The target is a phage virion morphogenesis protein from Phascolarctobacterium.

Target sequence: MEVHGDWKKLTKVLNRLENVDFAKLHENIGEVLISTTHERFRNGRAPNGSKWKRGLKGTGQTLVQSRLLRNSITKRFSYEGVEVGTNVKYARIHQKGGTIRAKKAKFLRFKVGSRWAMKKSVKIPARPFIGISADDKQEIMRLFRETISEAMK

Starting minibinder: QSSHFYFKIFPLDKKELKKRIKELKKGADKSPEEFRKTLEKVMKTVKDPDALLIFDLLYKEFFK

Predicted complex (target, then binder):
Amino acid sequence: MEVHGDWKKLTKVLNRLENVDFAKLHENIGEVLISTTHERFRNGRAPNGSKWKRGLKGTGQTLVQSRLLRNSITKRFSYEGVEVGTNVKYARIHQKGGTIRAKKAKFLRFKVGSRWAMKKSVKIPARPFIGISADDKQEIMRLFRETISEAMK
Amino acid sequence: QSSHFYFKIFPLDKKELKKRIKELKKGADKSPEEFRKTLEKVMKTVKDPDALLIFDLLYKEFFK
Repeated sequence: MEVHGDWKKLTKVLNRLENVDFAKLHENIGEVLISTTHERFRNGRAPNGSKWKRGLKGTGQTLVQSRLLRNSITKRFSYEGVEVGTNVKYARIHQKGGTIRAKKAKFLRFKVGSRWAMKKSVKIPARPFIGISADDKQEIMRLFRETISEAMK
Repeated sequence: QSSHFYFKIFPLDKKELKKRIKELKKGADKSPEEFRKTLEKVMKTVKDPDALLIFDLLYKEFFK
């Protein structure tokens, strides 16, 4: 039987593989995903590469609200895994789009240019920012392979 | 119906990884040939594609 690697280091490699710092790996993955999520706000692109549609000015997707949403993106990580996202209430309508309807007031008030407009409902286009792009998946795999390769040294 | 909006990365199955490394250690304690046999068996039976990647890299490191 041919053994091409250094057999004496095998036990060390197995111990390192058993004790990989997955919390650190997940932290690093979270940082990458925060960064690429921020790029989606900068470029106006969904995770699948599609450009975001323009919305009405003064609705829920103004430049100011997009900056607040971008700045709210955080990670949560542990040995078990990683999540990336936000607790901002309007994140869901930004991501999926939908119709905002007046609840307590009879009409929604919002600006269109310098004028106020009133409607019973407003349609918000989807502007997805949460997700894993093909490039994200490749970068996650690169981080994983790098972590494993380090354990094998 | 949460107000928070997060996506999760599916983590490697760490319990399966540790279990299989334990099996590999037992084979390695016996001989290089027993380690190879155990590793080939693990690679055929492991279900997690990320764990399989680890074992494939390990195989290439030592056996090509």

All structures and effects on binding described here were computed, and none was measured.

The first variant, F5L+I21L+L57M, ranked higher than the starting design. On the binder's strand, L5 kept the backbone hydrogen bond to target T86 and traded contact with R92 for A91 and F129, a greasier setting that may suit leucine. In the first helix, L21 held target L17 and E18 but left L14, while M57 in the third helix added target S149 to I148 and M152. No edit could be credited alone, and all three were carried forward.

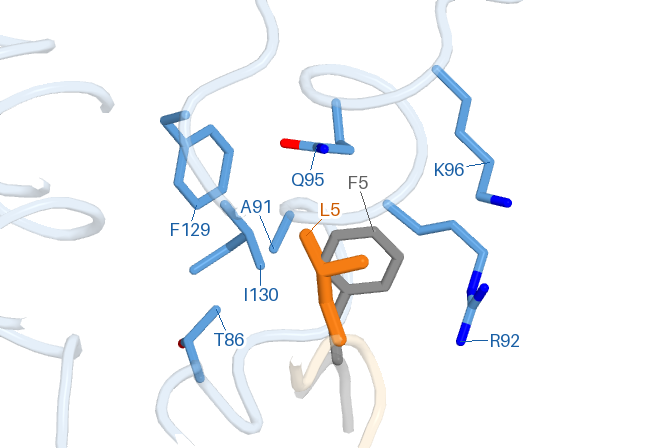
F5L is shown near target A91, Q95, F129 and I130, with the old side chain gray, the new one orange and target residues blue. Dashes in these pictures mark polar contacts in a single prediction; the text goes by what most predictions agree on, which may be fewer bonds.

F7Q+L12Q+D50E+M57E was predicted to bind worse than the best design so far. Q7 preserved the strand's pairing with target V84, but Q12 lost target F22 and E57 retained only a faint touch on M152. Polar side chains probably covered these hydrophobic surfaces poorly.

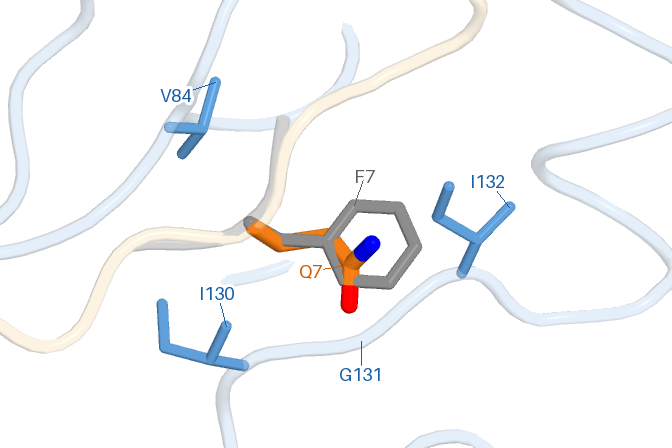
F7Q is shown with target V84, I130 and I132.

F7Y+L12F+F35M+L58F came out behind in the prediction. Y7 added target I130 and G131, F12 added F144, and F58 spread onto L10, V13 and L14, while M35 kept the same partners. These broader contacts did not explain the decline.

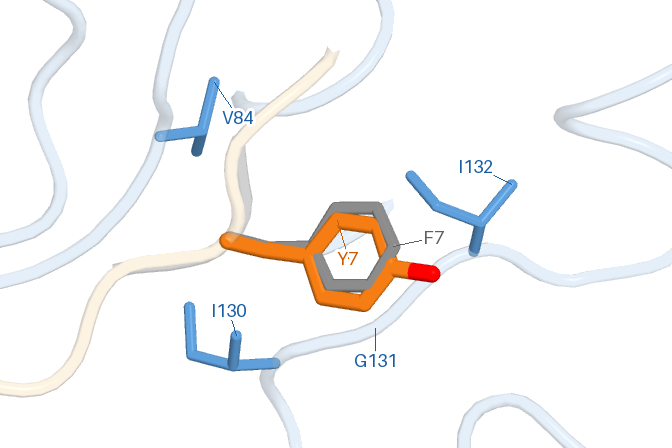
F7Y is shown beside target I130, G131 and I132.

With H4T+I9Y+D50M, the ranking was about unchanged, and the edits were not kept. T4 lost a hydrogen bond to target R92. On the strand, Y9 exchanged target L33 for I29 and I140, and M50 gained M141. The hydrophobic site around binder position 9 apparently had room for a ring.

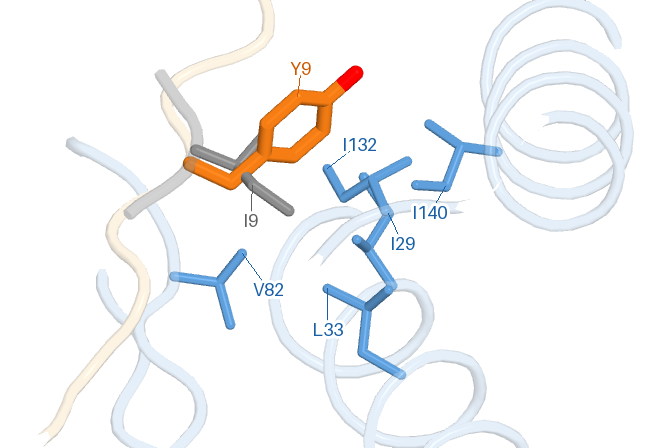
I9Y is shown among target I29, L33, V82, I132 and I140.

K25Y+F63Y+K64I left predicted binding much as it was and was also set aside. Y25 gave up a salt bridge with target E18 but hydrogen-bonded to the backbone of L14 and N15, suggesting that the charge pair was replaceable. The edits at the binder's tail changed no partners.

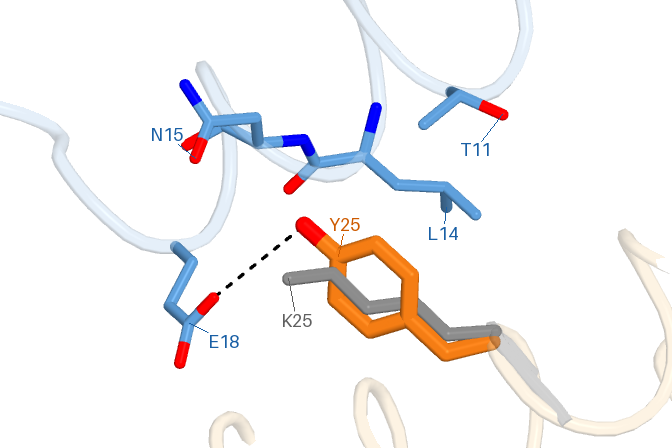
K25Y is shown with target L14, N15 and E18.

L5E+F7A+L12I+L21E was predicted to weaken binding. E5 formed a salt bridge with target R92 but lost F129 and I130, and A7 offered much less surface than the ring it replaced. E21 left target L17 and put its negative charge near E18. Repulsion and lost hydrophobic cover may have outweighed the new charge pair.

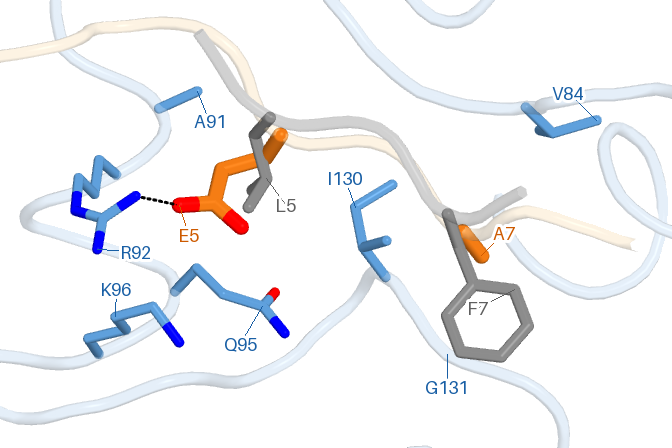
L5E and F7A are shown near target V84, R92 and I130.

A28G+E33P+L53Y+L58N ranked far lower, and the complex could not be modelled reliably. Previously, binder A28 had rested on target L10, L53 on M141, F144 and R145, and L58 on L17 and M152. Glycine and proline can destabilize helices, and asparagine is a poor match for a greasy surface, though the cause remained uncertain.

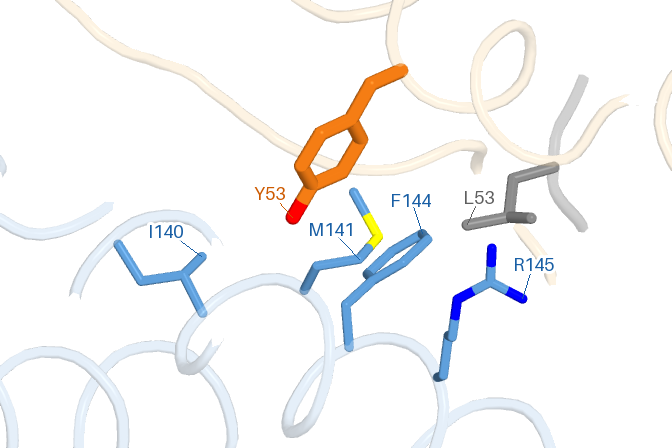
L53Y is shown near target M141, F144 and R145, with the variant laid onto the earlier design's pose.

The prediction put L5T+I9V+I54F+E61S behind the best design so far. T5 added a hydrogen bond to the backbone of target T86 but no longer reached Q95, F129 or I130. V9 and F54 kept their partners, while S61 lost the salt bridge to target K9. The shorter side chains at 5 and 61 were plausible causes.

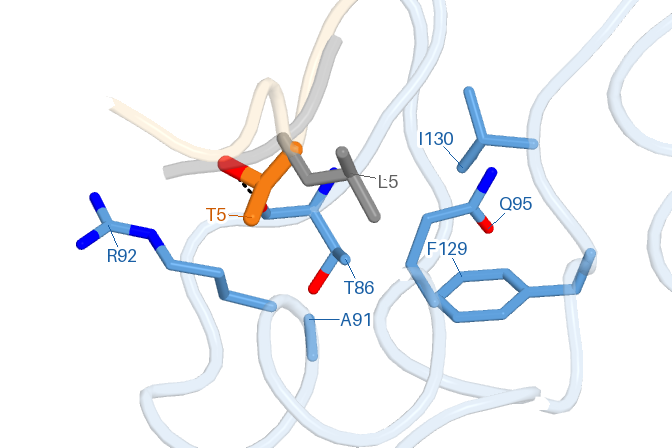
L5T is shown with target T86, A91, R92 and F129.

L5G+F7I+K14M+E61H was predicted to bind more weakly. G5 retained only its backbone bond to target T86, and H61 lacked the salt bridge to target K9. I7 shifted from target I132 to I130 and G131, and M14 lost a hydrogen bond to the backbone of Y79. Strand pairing alone seemed insufficient at position 5.

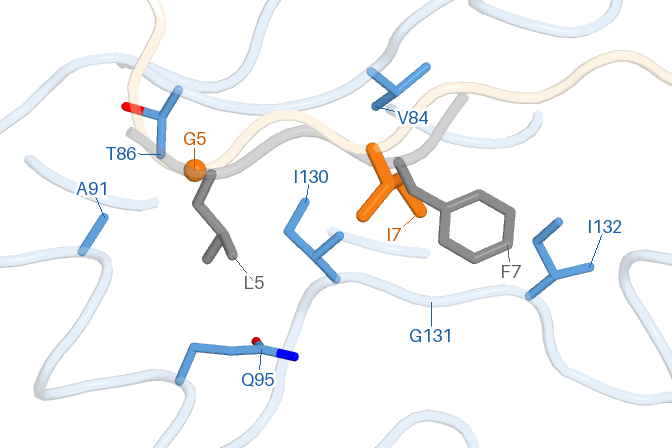
L5G and F7I are shown along target V84, T86 and I130.

F7R+K18I+L21K+I54W ranked much lower, with no dependable placement on the target. The edits put positive charges where binder F7 had met target I132 and L21 had met L17. They also put tryptophan where I54 had sat against target L17, F144 and I148. Buried charge or crowding could have been responsible.

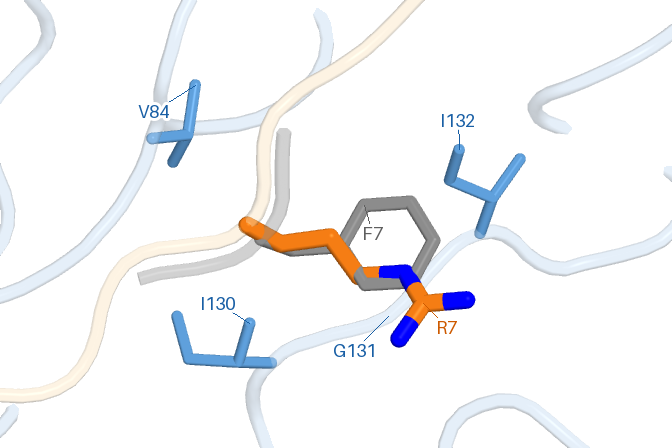
F7R is shown near target V84, I130 and I132.

F35W+D50N+L58I came out level in the prediction and was not retained. In the second helix, W35 covered target W7, L10 and L14 as phenylalanine had. N50 stayed on target F144, and I58 kept L17 while losing M152. These fairly conservative replacements appeared to be tolerated.

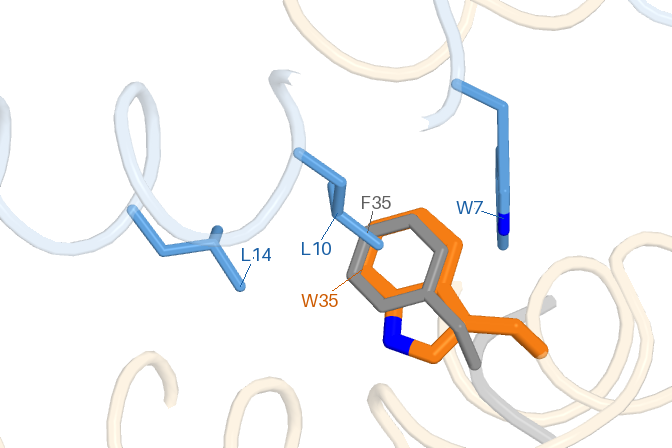
F35W is shown against target W7, L10 and L14.

L12K+A28L+K64Y was predicted to bind worse. L28 extended from target L10 to W7 and T11, and Y64 only brushed H4, as lysine had. In the loop after the strand, K12 lost target F22 and found no lasting partner, possibly the costliest change.

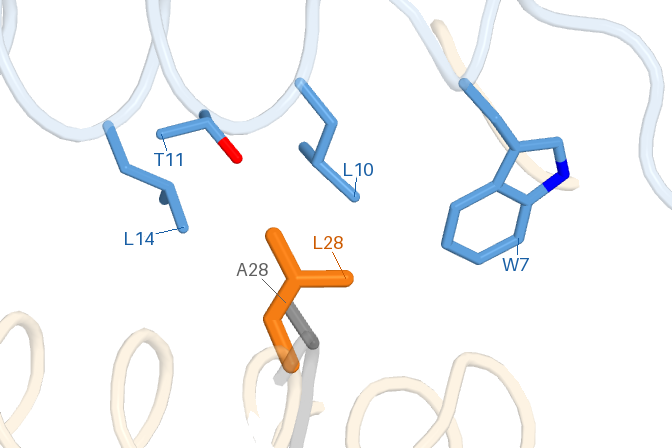
A28L is shown with target W7, L10 and T11.

P11D+L12V+L21A+M57L fell far behind in the prediction. D11 lost target H26, and L57 met R145 in place of I148, S149 and M152. V12 and A21 kept their partners with smaller side chains. Thinner hydrophobic cover at several sites may have added up.

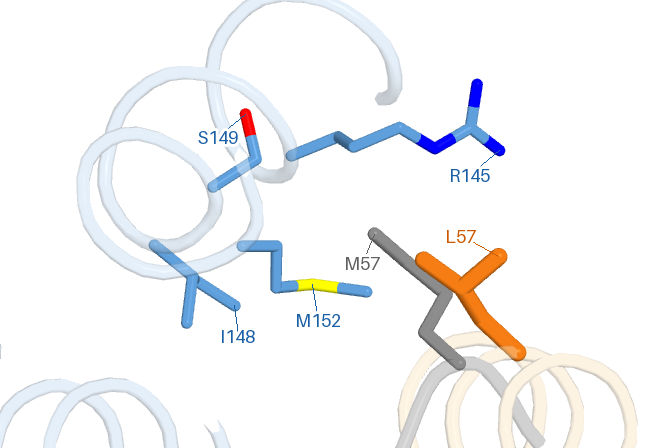
M57L is shown beside target R145, I148, S149 and M152.

For K14N+L21M+P32A, predicted binding was much weaker. N14 kept the hydrogen bond to the backbone of target Y79 but lost F22, which lysine's long aliphatic stem had reached. M21 exchanged target E18 for L14, and A32 stayed on W7. These modest shifts did not account for so large a drop.

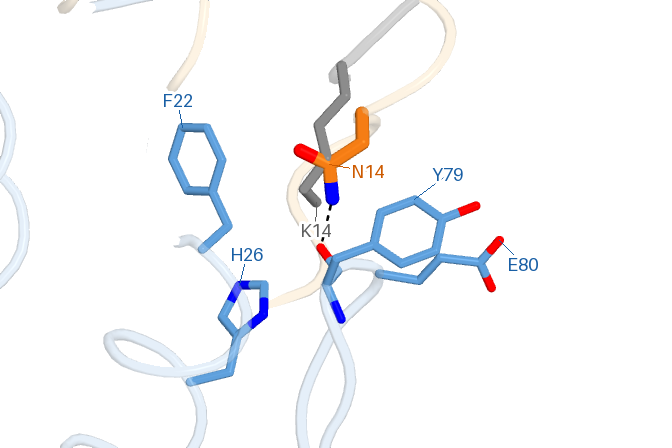
K14N is shown with target F22 and Y79.

Y6N+L21F+K25L+K64L also ranked far lower. Binder Y6 had lain across target E83 through N87 and hydrogen-bonded to T74 and R76, whereas N6 met only E83. F21 added target L14, and L25 lost the polar links to N15 and E18. Removing the tyrosine's broad footprint was a likely contributor, though it was not tested alone.

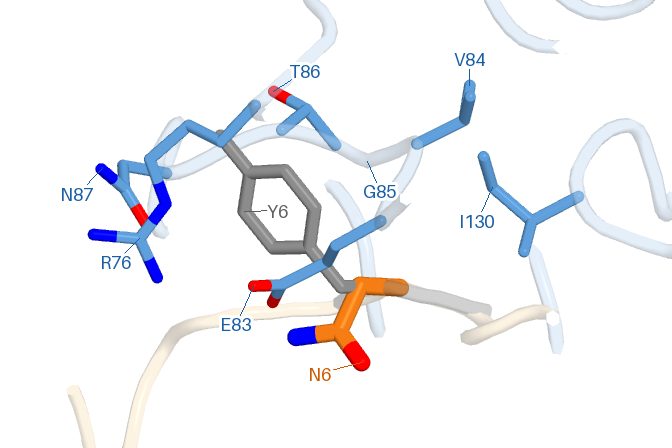
Y6N is shown near target R76, E83, V84 and T86.

I9A+E61P+F63L+K64A was predicted to weaken binding. A9 kept its backbone bond to target V82 but lost side-chain contact with L33, V82 and I132, probably leaving that site underfilled. P61 removed the salt bridge to target K9 and may have distorted the helix, while L63 lost target V3.

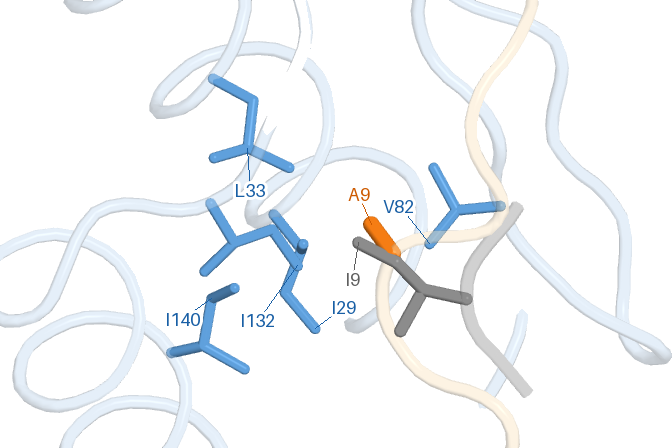
I9A is shown among target L33, V82 and I132.

F7I+K8R+L12I+D50N ranked about the same and was not carried forward. I7 touched target V84, I130, G131 and I132, R8 formed a salt bridge with E83, and I12 added F144. Because F7I and L12I had each appeared in lower-ranked variants, their companion edits may have caused those declines.

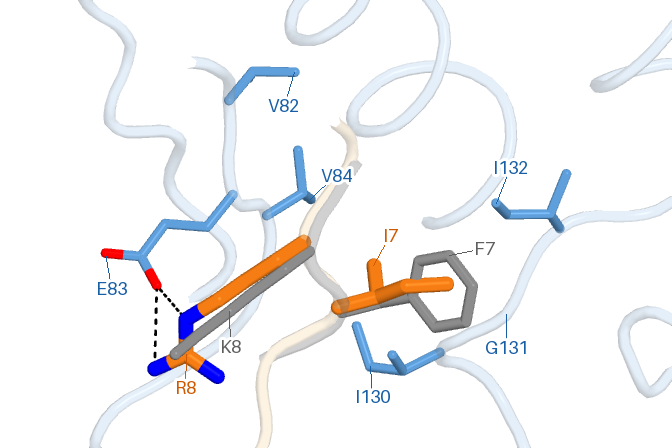
F7I and K8R are shown with target E83, V84, I130 and I132.

S2P+P11S+K25Q+D50N was predicted to bind more tightly and became the best design so far. Q25 replaced lysine's links to target N15 and E18 with a hydrogen bond to T11, while staying against L14. P2 grazed target R92, S11 lightly touched H26, E80 and G81, and N50 remained on F144. D50N had already appeared in variants with no net change, hinting that the gain came from the other edits.

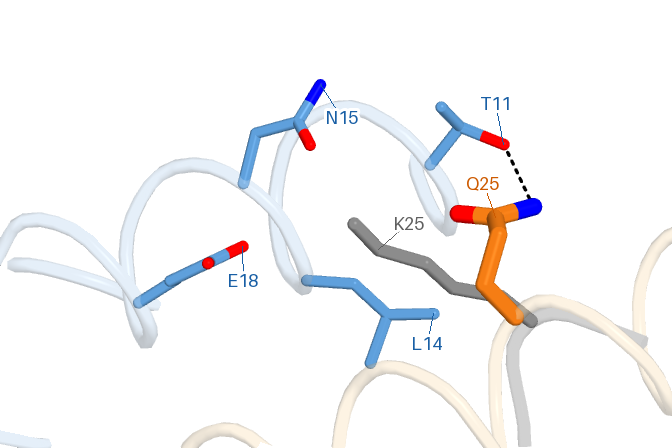
K25Q is shown with target T11, L14, N15 and E18.

Against this new best, L24F+E33M+M57L made little predicted difference and was not kept. F24 stayed on target L14 and M33 on M1, while L57 held I148 and traded R145 and S149 for M152. Leucine at 57 was therefore tolerated here and was unlikely to be the sole cause of the earlier large drop.

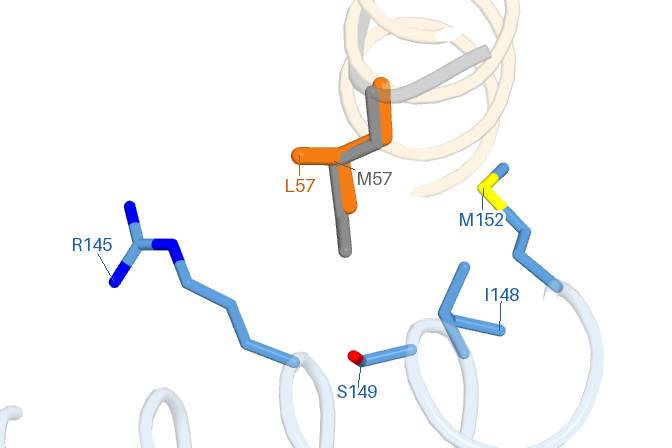
M57L is shown near target R145, I148, S149 and M152.

The best design overall carried S2P+F5L+P11S+I21L+K25Q+D50N+L57M and ranked higher than the start, with a confidently modelled interface.

Final sequence: QPSHLYFKIFSLDKKELKKRLKELQKGADKSPEEFRKTLEKVMKTVKDPNALLIFDMLYKEFFK

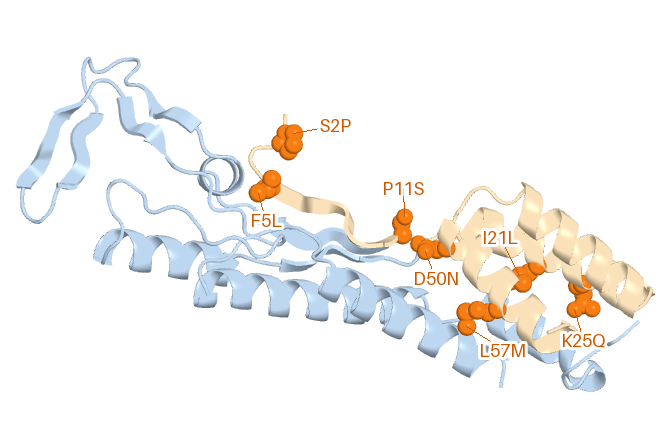
The final complex is shown with the target pale blue, the binder pale orange and side chains that differ from the start as orange spheres.

Taken together, the predictions favored a binder strand paired with target V82, V84 and T86. Along it, they favored leucine at binder position 5 near target A91, tyrosine at 6 across the target's strands, phenylalanine or isoleucine at 7 near I130, and isoleucine or tyrosine at 9 near I132. Binder F10 against target I29, I140 and F144, and leucine or isoleucine at 12 against F22, continued this hydrophobic face.

On the binder's helices, the favored pattern was leucine at 21 against target L17, an aromatic at 35 against W7 and L10, isoleucine at 54 against F144 and I148, methionine or leucine at 57, and leucine or isoleucine at 58. Glutamine suited position 25 near target T11, and binder E61 was worth retaining, although its salt bridge was absent from the final model.

Since edits always came in groups, the warnings are inferences too. The predictions disfavored charged or polar replacements on the hydrophobic face, small side chains at binder positions 5, 6 and 9, large rings at 54, and new glycines or prolines within helices. Every variant that replaced binder L21 ranked lower, and extra contacts or salt bridges did not by themselves signal a gain.